Designing a Minibinder Against a Lipocalin-like Domain from Pontibacter

The site considered here asks a small protein to satisfy several kinds of chemistry at once. The target is a lipocalin-like domain-containing protein from Pontibacter, and the binding surface is a patchwork. Nonpolar side chains (L54, V63, M64, F144) lie among polar ones (N52, T59, T61, S62), with charges of both signs nearby: R56 and R84 are positive, D146 negative. A strand of the target also offers backbone groups that want hydrogen-bonding partners. The binder must cover grease with grease, pair each charge with its opposite, and line a strand of its own against the target's.

The structures, and the verdicts on each sequence change, are computed from a structure prediction model's view of the interface; nothing here was measured.

The target sequence is: MKKIWGLAAMATILLGLATGCAKSDEDMQPVTKENGLRESVQGKWRIERVNNKLCRGGTCTSVMYTGTANDYFEFKPDSAYLQRASMQSSNSVYRDSFKADYSQPNSFVLSNFGWSARFRVMHRDQRLLVLEGIYYGSDPSAIFTDTYYLYR

The starting binder, of 87 residues, is: MSELAKKLKKAIEEALDLDDSLNEKYVELVAEIVEEREKKKLLPDFEAFLMTKSGKEITVKMRLSKNDDGEIELFVQDKDGNLVKVE

This is the structural model for those sequences.
Amino acid sequence: MKKIWGLAAMATILLGLATGCAKSDEDMQPVTKENGLRESVQGKWRIERVNNKLCRGGTCTSVMYTGTANDYFEFKPDSAYLQRASMQSSNSVYRDSFKADYSQPNSFVLSNFGWSARFRVMHRDQRLLVLEGIYYGSDPSAIFTDTYYLYR
Amino acid sequence: MSELAKKLKKAIEEALDLDDSLNEKYVELVAEIVEEREKKKLLPDFEAFLMTKSGKEITVKMRLSKNDDGEIELFVQDKDGNLVKVE
Repeated sequence: MKKIWGLAAMATILLGLATGCAKSDEDMQPVTKENGLRESVQGKWRIERVNNKLCRGGTCTSVMYTGTANDYFEFKPDSAYLQRASMQSSNSVYRDSFKADYSQPNSFVLSNFGWSARFRVMHRDQRLLVLEGIYYGSDPSAIFTDTYYLYR
Repeated sequence: MSELAKKLKKAIEEALDLDDSLNEKYVELVAEIVEEREKKKLLPDFEAFLMTKSGKEITVKMRLSKNDDGEIELFVQDKDGNLVKVE
């Protein structure tokens, strides 16, 4: 993300053009536009598993939640929904709604009610989507990393 | 260790009949993750990764559940597959 990201971001400038025959283009303004990411993640993804990792002082461990048939992460152009099983009863679910902002080529921000988090795309293809969110717990020495392994 | 971590260590060591005690740093981290899951109301089954003091990796299945009084209870699964309440 460091030097290579910066260089890649500066070097890629393209406006969808790909009509290769006519342009050579120039050079392409970067395809750092969010269109590719926004479009590619659209729809409902099942949750295979979610890994919740916590690191403190060089020691890390995790817990892993295995997705159920009722769980999904759904992305729409400007919103997203996360549904997960609830412990209140075996048939109840929690469904969170978010505003989604895709202004970056490899990450997006979900927010609601004064809360927000950036999710970085670790892997993306037609069938798999792996997202990583990092946040701090009750104090800054505790680093949580939530990894969603999604499929469809 | 936090109060939850103390209870969790005891419950896991007993439920799994461990001959080596759990590394307390790992138990503290799992307890903190469990507390965060409770805040997010993510109460289904999950697996926690721990380490013994001798360096053996341990995986234990756990469940957060709300009882009829609305209180959150934590369970660990023992070697026979039974859920044992952490208390």

In this binder, helix 2 and the first strand do most of the work, joined by a loop at residues 41 to 44. Helix residues L29 and I33 cover L54 and T61 of the target, while strand residues E47 and F49 pair backbone to backbone with M64 and S62.

The first design makes two changes in helix 2, E36R and R37N. In the starting binder, E36 lies against the target's F144, and R37 hydrogen-bonds to N52. Given E36R and R37N, the variant is expected to surpass the running best in binding the target. R36 still covers F144 and now forms a salt bridge with D146, while N37 only grazes N52 and V63. Binder K40 gives up its own contacts with Y135 and D146. A likely reason for the gain is that a positive charge replaces a negative one beside an aspartate, though the two changes are not separated. Both are carried forward.

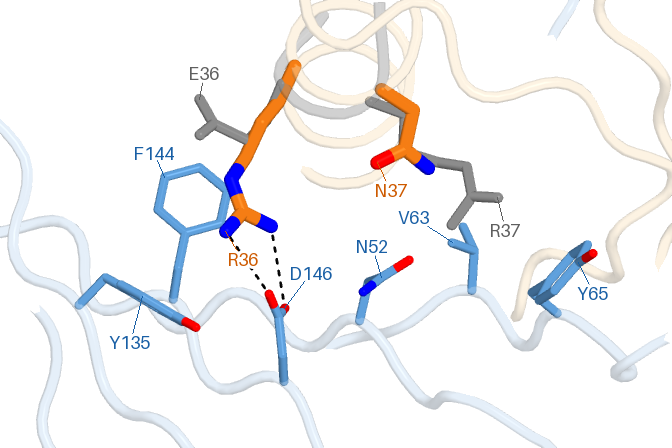
Binder changes E36R and R37N near target residues N52, F144 and D146, with the old side chains gray, the new ones orange and the target's residues blue. In every panel, a dashed line is a polar contact in that particular model; the text goes by what most predictions agree on, which may be fewer bonds.

The next design combines Y26I, E32D and E38Q in helix 2 with F46W in strand 1. Y26 packs against T59 and T61; E32 touches L54 and F144 and pairs with R56; E38 makes only slight contact with M87; F46 covers V63. With Y26I, E32D, E38Q and F46W, predicted binding deteriorates sharply versus the running best. I26 keeps T61 but not T59, D32 has no steady contact, Q38 has none either, and W46 still covers V63. The binder also shifts on the target. Aspartate is shorter than glutamate, which may be why the link to R56 is lost, but the blame cannot be divided among four changes. The running best stays as it was.

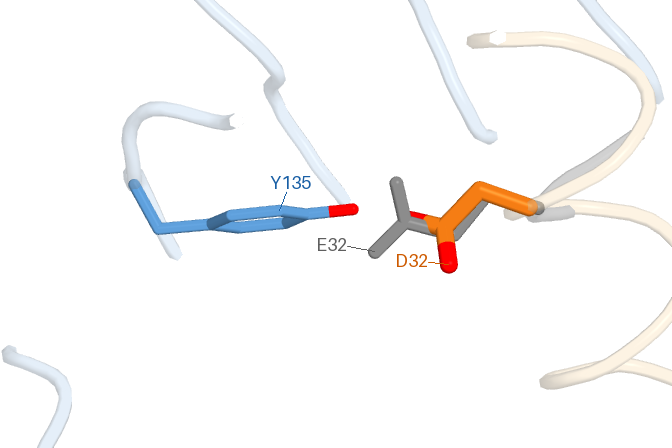
The E32D change near target residue Y135, with the old binder laid onto the new pose.

Now V30I in helix 2 is paired with I72E in strand 3. V30 brushes T61, and I72 packs on M87. V30I with I72E, when compared with the running best, is predicted to produce equivalent binding. I30 makes fuller contact with T61, while E72 loses M87. A larger nonpolar side chain at one position may offset a lost nonpolar contact at the other. Neither change is kept.

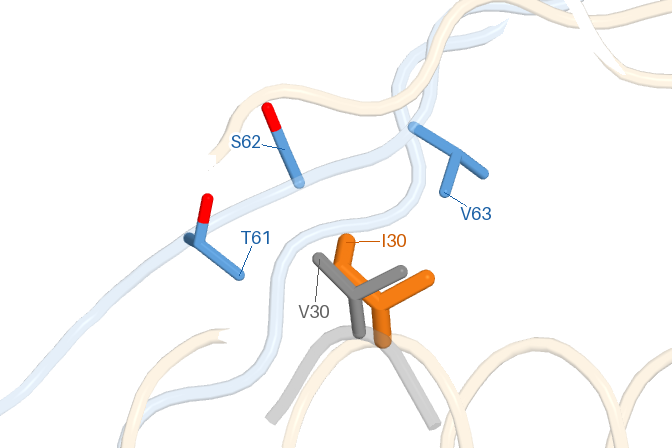
The V30I change beside target residues T61, S62 and V63.

The following design changes K25E, near the start of helix 2, and K41G, in the loop. K25 barely reaches T59, and K41 packs on M87 and Y94. Together, K25E and K41G within the binding region are predicted to have a neutral influence on binding to the target. E25 hydrogen-bonds to T59, whereas G41, with no side chain, merely skims S86 and M87. A polar contact gained and a packing contact lost may roughly cancel. The running best is unchanged.

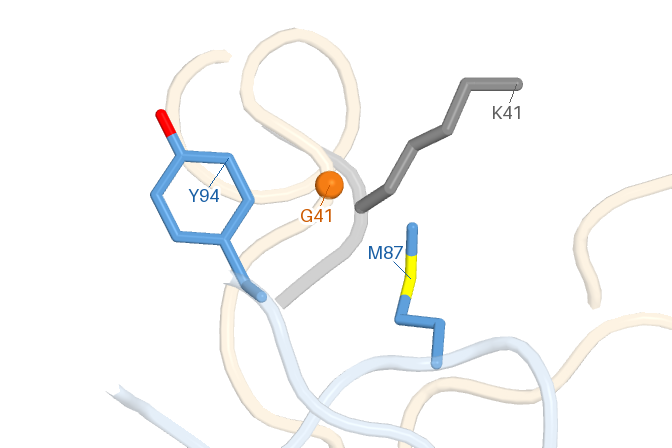
The K41G change beside target residues M87 and Y94.

Two strand positions come next: E47Y in strand 1 and L64F in strand 2. E47 pairs with M64 through its backbone, and L64 packs on M87. Introduced into this binder, E47Y with L64F is predicted to be a neutral change for binding. Y47 keeps the backbone pairing, and F64 still covers M87, as does P44. The result fits a position 47 whose recorded contact does not depend on its side chain, and a position 64 where one nonpolar group can stand in for another. Neither change is carried forward.

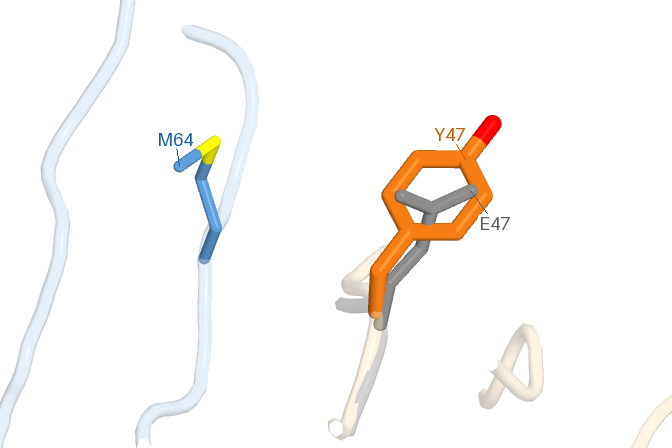
The E47Y change beside target residue M64.

The next design brings together K25E in helix 2, L42M and L43G in the loop, and F46L in strand 1. K25 only grazes T59, L42 packs on R84, L43 on S86, and F46 on V63. The predicted effect of K25E, L42M, L43G and F46L on binding is favorable. E25 hydrogen-bonds to T59, M42 reaches Y65 as well as R84, G43 makes only light contact, and L46 covers both V63 and Y65. Elsewhere, K40 regains a salt bridge with D146. The added nonpolar contact with Y65 may help, but the four changes are not isolated. All four join the running best.

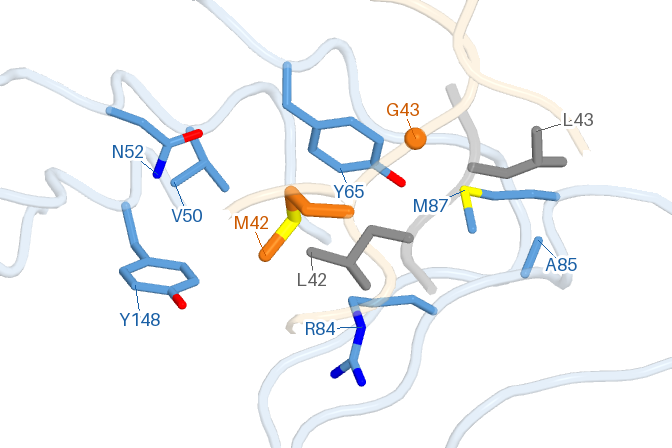
The loop changes L42M and L43G near target residues Y65, R84, A85 and M87.

From this new base, a design changes E25M and V30I in helix 2 and L46N and F49W in strand 1. E25 hydrogen-bonds to T59, V30 packs on V63, L46 covers V63 and Y65, and F49 packs on S62 while its backbone bonds to T61 and S62. Given E25M, V30I, L46N and F49W, the variant is expected to fall far short of the running best in binding the target. M25 touches T59 without the hydrogen bond, I30 moves to T61, N46 loses Y65, and W49 keeps its backbone bonds while packing on T61. The binder shifts, and K40 loses D146. Polar N46 is a poorer match for a nonpolar patch, one possible contributor among four. The running best stands.

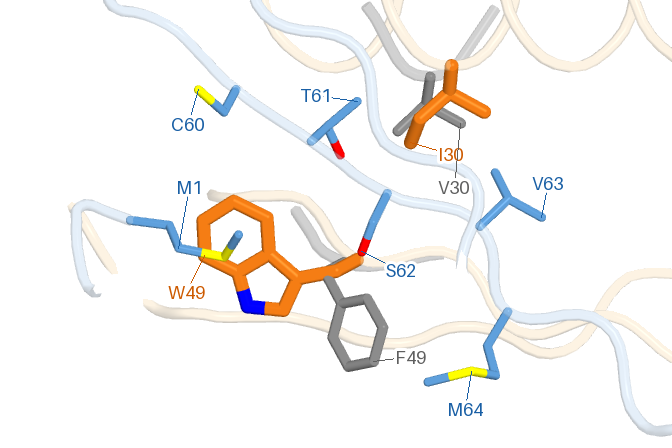
Changes F49W and V30I near target residues T61, S62 and V63.

Another four-way design holds Y26R and K39V in helix 2 with L46A and A48M in strand 1. Y26 packs on T59 and T61, K39 on G6, and L46 on V63 and Y65, while A48 barely meets S62 and V63. With Y26R, K39V, L46A and A48M, predicted binding deteriorates versus the running best. R26 keeps only T59, V39 loses G6, A46 keeps only Y65, and M48 adds nothing clear. The binder shifts again, and K40 loses D146. Alanine's small side chain probably covers less of the nonpolar patch, though this is one change of four. None is kept.

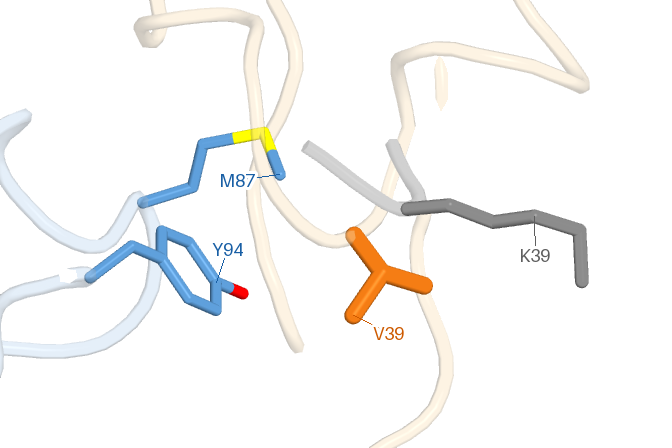
The K39V change near target residues M87 and Y94, with the old binder laid onto the new pose.

The next set is R36A in helix 2, E47R and A48F in strand 1, and L64V in strand 2. R36 packs on F144 and bridges to D146, E47 pairs with M64 through its backbone, A48 lightly touches S62 and V63, and L64 covers M87. R36A, E47R, A48F and L64V, when compared with the running best, are predicted to produce much looser binding. A36 still touches F144 but cannot pair with D146. R47 and V64 keep their contacts, and F48 packs on V63. The binder moves, and N37 loses its hydrogen bond to N52. The missing charge at 36 is a plausible part of the loss, not a proven one. The running best remains.

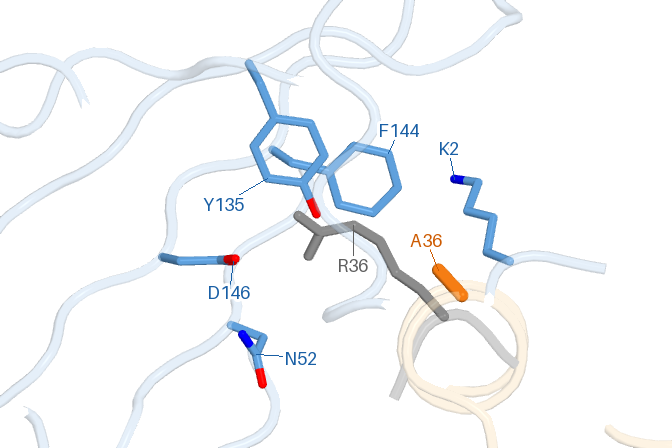
The R36A change near target residues F144 and D146.

Then come M42H in the loop, E47Q and A48N in strand 1, and L64A in strand 2. M42 packs on Y65 and R84, E47 pairs with M64 through its backbone, A48 has slight contact with S62 and V63, and L64 covers M87. M42H, E47Q, A48N and L64A within the binding region are predicted to disfavor binding to the target strongly. The model settles on no reliable placement for this variant, so there are no new contacts to interpret. Two nonpolar side chains are replaced by a polar one and a smaller one, which may matter, but the cause stays open. Nothing is carried forward.

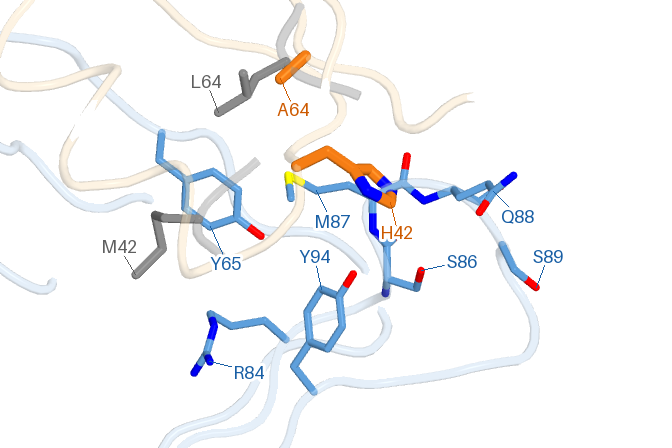
Changes M42H and L64A near target residues Y65, R84 and M87, with the variant laid onto the pose of the design it came from.

A smaller set changes two helix 2 positions, E25Q and R36K. E25 hydrogen-bonds to T59; R36 packs on F144 and pairs with D146. Introduced into this binder, E25Q with R36K is predicted to be a setback for binding. Q25 only grazes T59, while K36 keeps both of its partners. K41 loses a backbone hydrogen bond to R84. The weaker contact at 25 may contribute, but the listed contacts do not settle which change matters more. The running best stays.

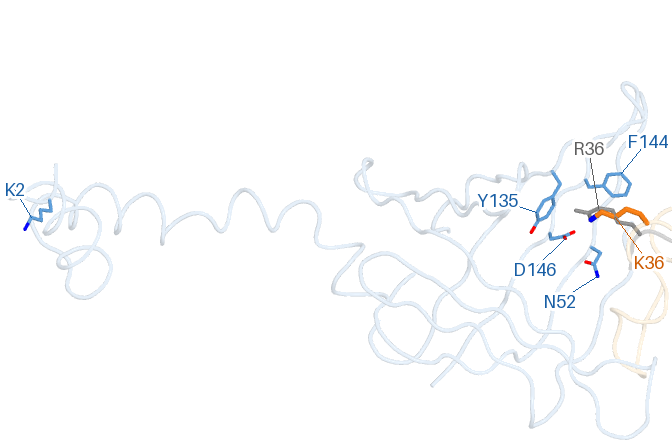
The R36K change near target residues F144 and D146.

Next are E25L, E32R and K39R in helix 2 with G43A in the loop. E25 bonds to T59, E32 touches L54 and pairs with R56, K39 packs on G6, and G43 lightly meets Y65, A85 and M87. The predicted effect of E25L, E32R, K39R and G43A on binding is unfavorable. L25 barely meets T59, R32 sits close to R56, R39 has no steady contact, and A43 gains a backbone pairing with A85. K40 and K41 both lose backbone bonds to R84. Two positive charges near each other at R56 should repel, a likely but unisolated cost. All four are dropped.

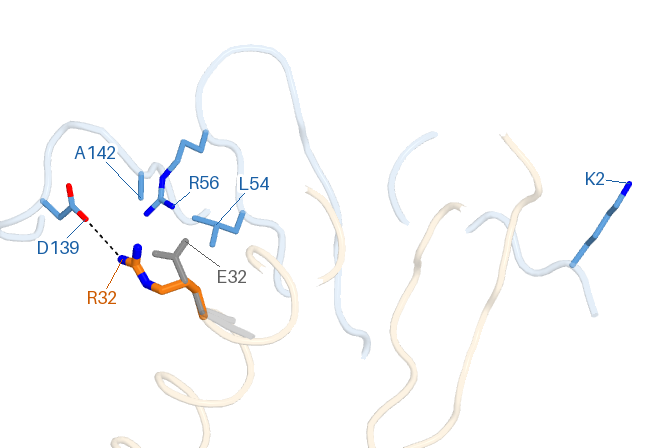
The E32R change near target residues L54 and R56.

The next design has G43A in the loop and L46D in strand 1. G43 makes light contact with Y65, A85 and M87, while L46 covers V63 and Y65. Given G43A and L46D, the variant is expected to fall short of the running best in binding the target. A43 only skims A85, and D46 keeps V63 but loses Y65. Backbone bonds from K40 and K41 to R84 go too. A charged side chain suits a nonpolar patch poorly, which may explain part of the loss. The running best is unchanged.

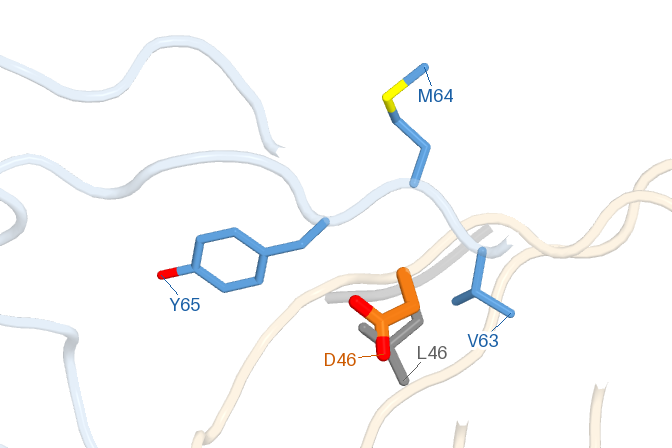
The L46D change beside target residues V63 and Y65.

A polar set follows: E32N and K40Q in helix 2, F49K in strand 1 and S65H in strand 2. E32 packs on L54 and pairs with R56, K40 pairs with D146 and bonds to R84 through its backbone, F49 packs on S62 beside its backbone bonds to T61 and S62, and S65 barely meets M87. With E32N, K40Q, F49K and S65H, predicted binding holds steady versus the running best. N32 keeps L54 and Q40 its backbone bond, but both salt bridges go. K49 keeps its backbone bonds, and H65 stays at the margin. Those surviving contacts may be enough to hold the interface. The changes are not adopted.

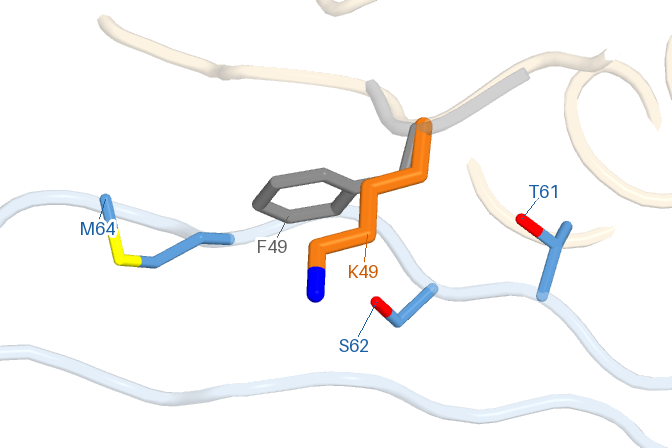
The F49K change beside target residues T61, S62 and M64.

Now three aromatic changes, P44W in the loop, D45Y in strand 1 and K66F in strand 2, accompany K40N in helix 2. P44 barely touches Y65 and M87, D45 pairs with T66 through its backbone, K66 packs on Q88, and K40 pairs with D146 and bonds to R84 through its backbone. K40N, P44W, D45Y and K66F, when compared with the running best, are predicted to produce equivalent binding. W44 spreads over A85, S86, M87 and S89, Y45 adds T68, and F66 adds M87, while N40 loses D146. Why so much added contact brings no predicted gain is not clear from the contacts. The running best stays.

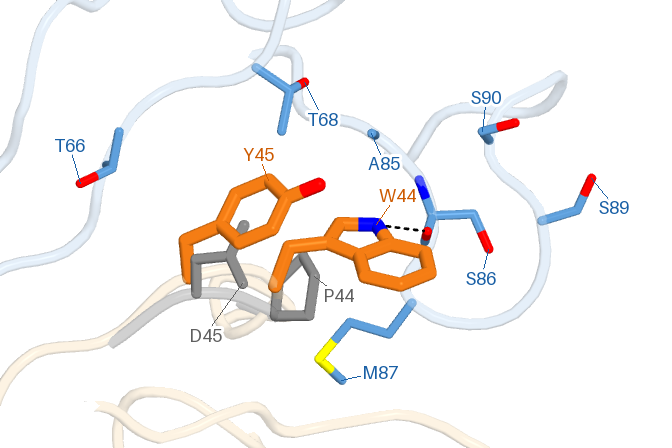
Changes P44W and D45Y near target residues T66, T68, A85, S86 and M87.

The next design changes E32W in helix 2, M42V in the loop, L46I in strand 1 and K66T in strand 2. E32 touches L54 and pairs with R56, M42 packs on Y65 and R84, L46 on V63 and Y65, and K66 on Q88. E32W, M42V, L46I and K66T within the binding region are predicted to disfavor binding to the target strongly. Again the model gives no dependable placement, so the contacts cannot say why. None is kept.

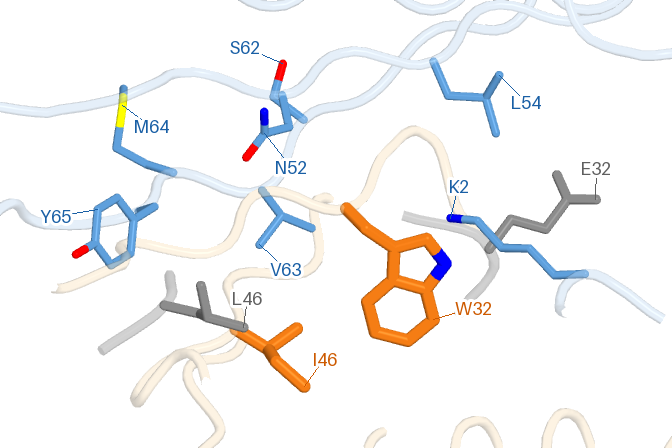
Changes E32W and L46I near target residues L54, V63 and Y65, with the variant laid onto the pose of the design it came from.

One more design pairs I33V in helix 2 with E47F in strand 1. I33 packs on N52, L54, T61, S62 and V63; E47 pairs with M64 through its backbone. Introduced into this binder, I33V with E47F is predicted to be a severe setback for binding. No trustworthy placement emerges. Valine is smaller than isoleucine and may fill this central contact less well, but the pair is not separated.

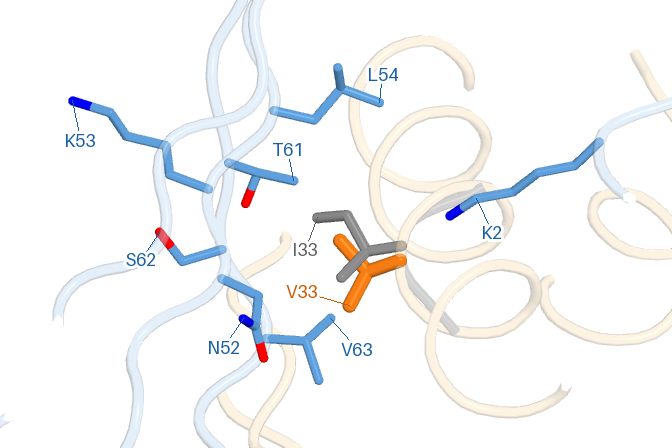
The I33V change near target residues N52, L54, T61 and V63, with the variant laid onto the pose of the design it came from.

The best design overall therefore carries K25E, E36R, R37N, L42M, L43G and F46L, and is predicted to bind far better than the starting binder. Its sequence is: MSELAKKLKKAIEEALDLDDSLNEEYVELVAEIVERNEKKKMGPDLEAFLMTKSGKEITVKMRLSKNDDGEIELFVQDKDGNLVKVE

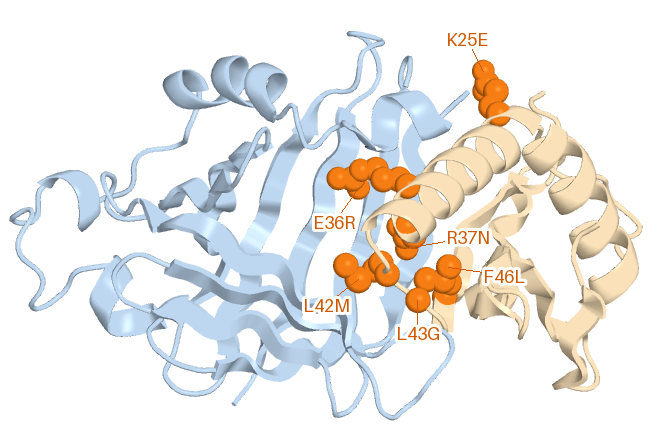
The whole final complex, with the target pale blue, the binder pale orange and the side chains that differ from the start shown as orange spheres.

What this target wants, as far as the predictions show, is a helix with a nonpolar face and well-placed charges, beside a strand that pairs with its own. On the helix, L29 and I33 cover L54 and T61, and the predictions favor keeping isoleucine at 33, though valine was tried only alongside another change. Y26 covers T59 and T61, and both designs that replace it fare worse. Position 36 favors arginine, facing F144 and D146; alanine and lysine there appear only in weaker combinations. Position 25 favors glutamate, near T59. At 32, a positive charge beside R56 is best avoided, yet the neutral E32N design shows that the salt bridge is not strictly required. The same holds for K40 and D146, perhaps because R36 also pairs with D146.

On the strand, position 46 favors a nonpolar side chain of leucine's size against V63 and Y65; alanine, asparagine and aspartate there all occur in weaker designs, as does isoleucine. Positions 47 and 49 contribute largely through their backbones, so some side-chain changes are tolerated, as E47Y and F49K suggest. In the loop, methionine at 42 suits Y65 and R84, and glycine at 43 belongs to the best design. More contact is not automatically better, as the aromatic set shows. Since most changes were made in groups, these are preferences to test one at a time, not settled rules.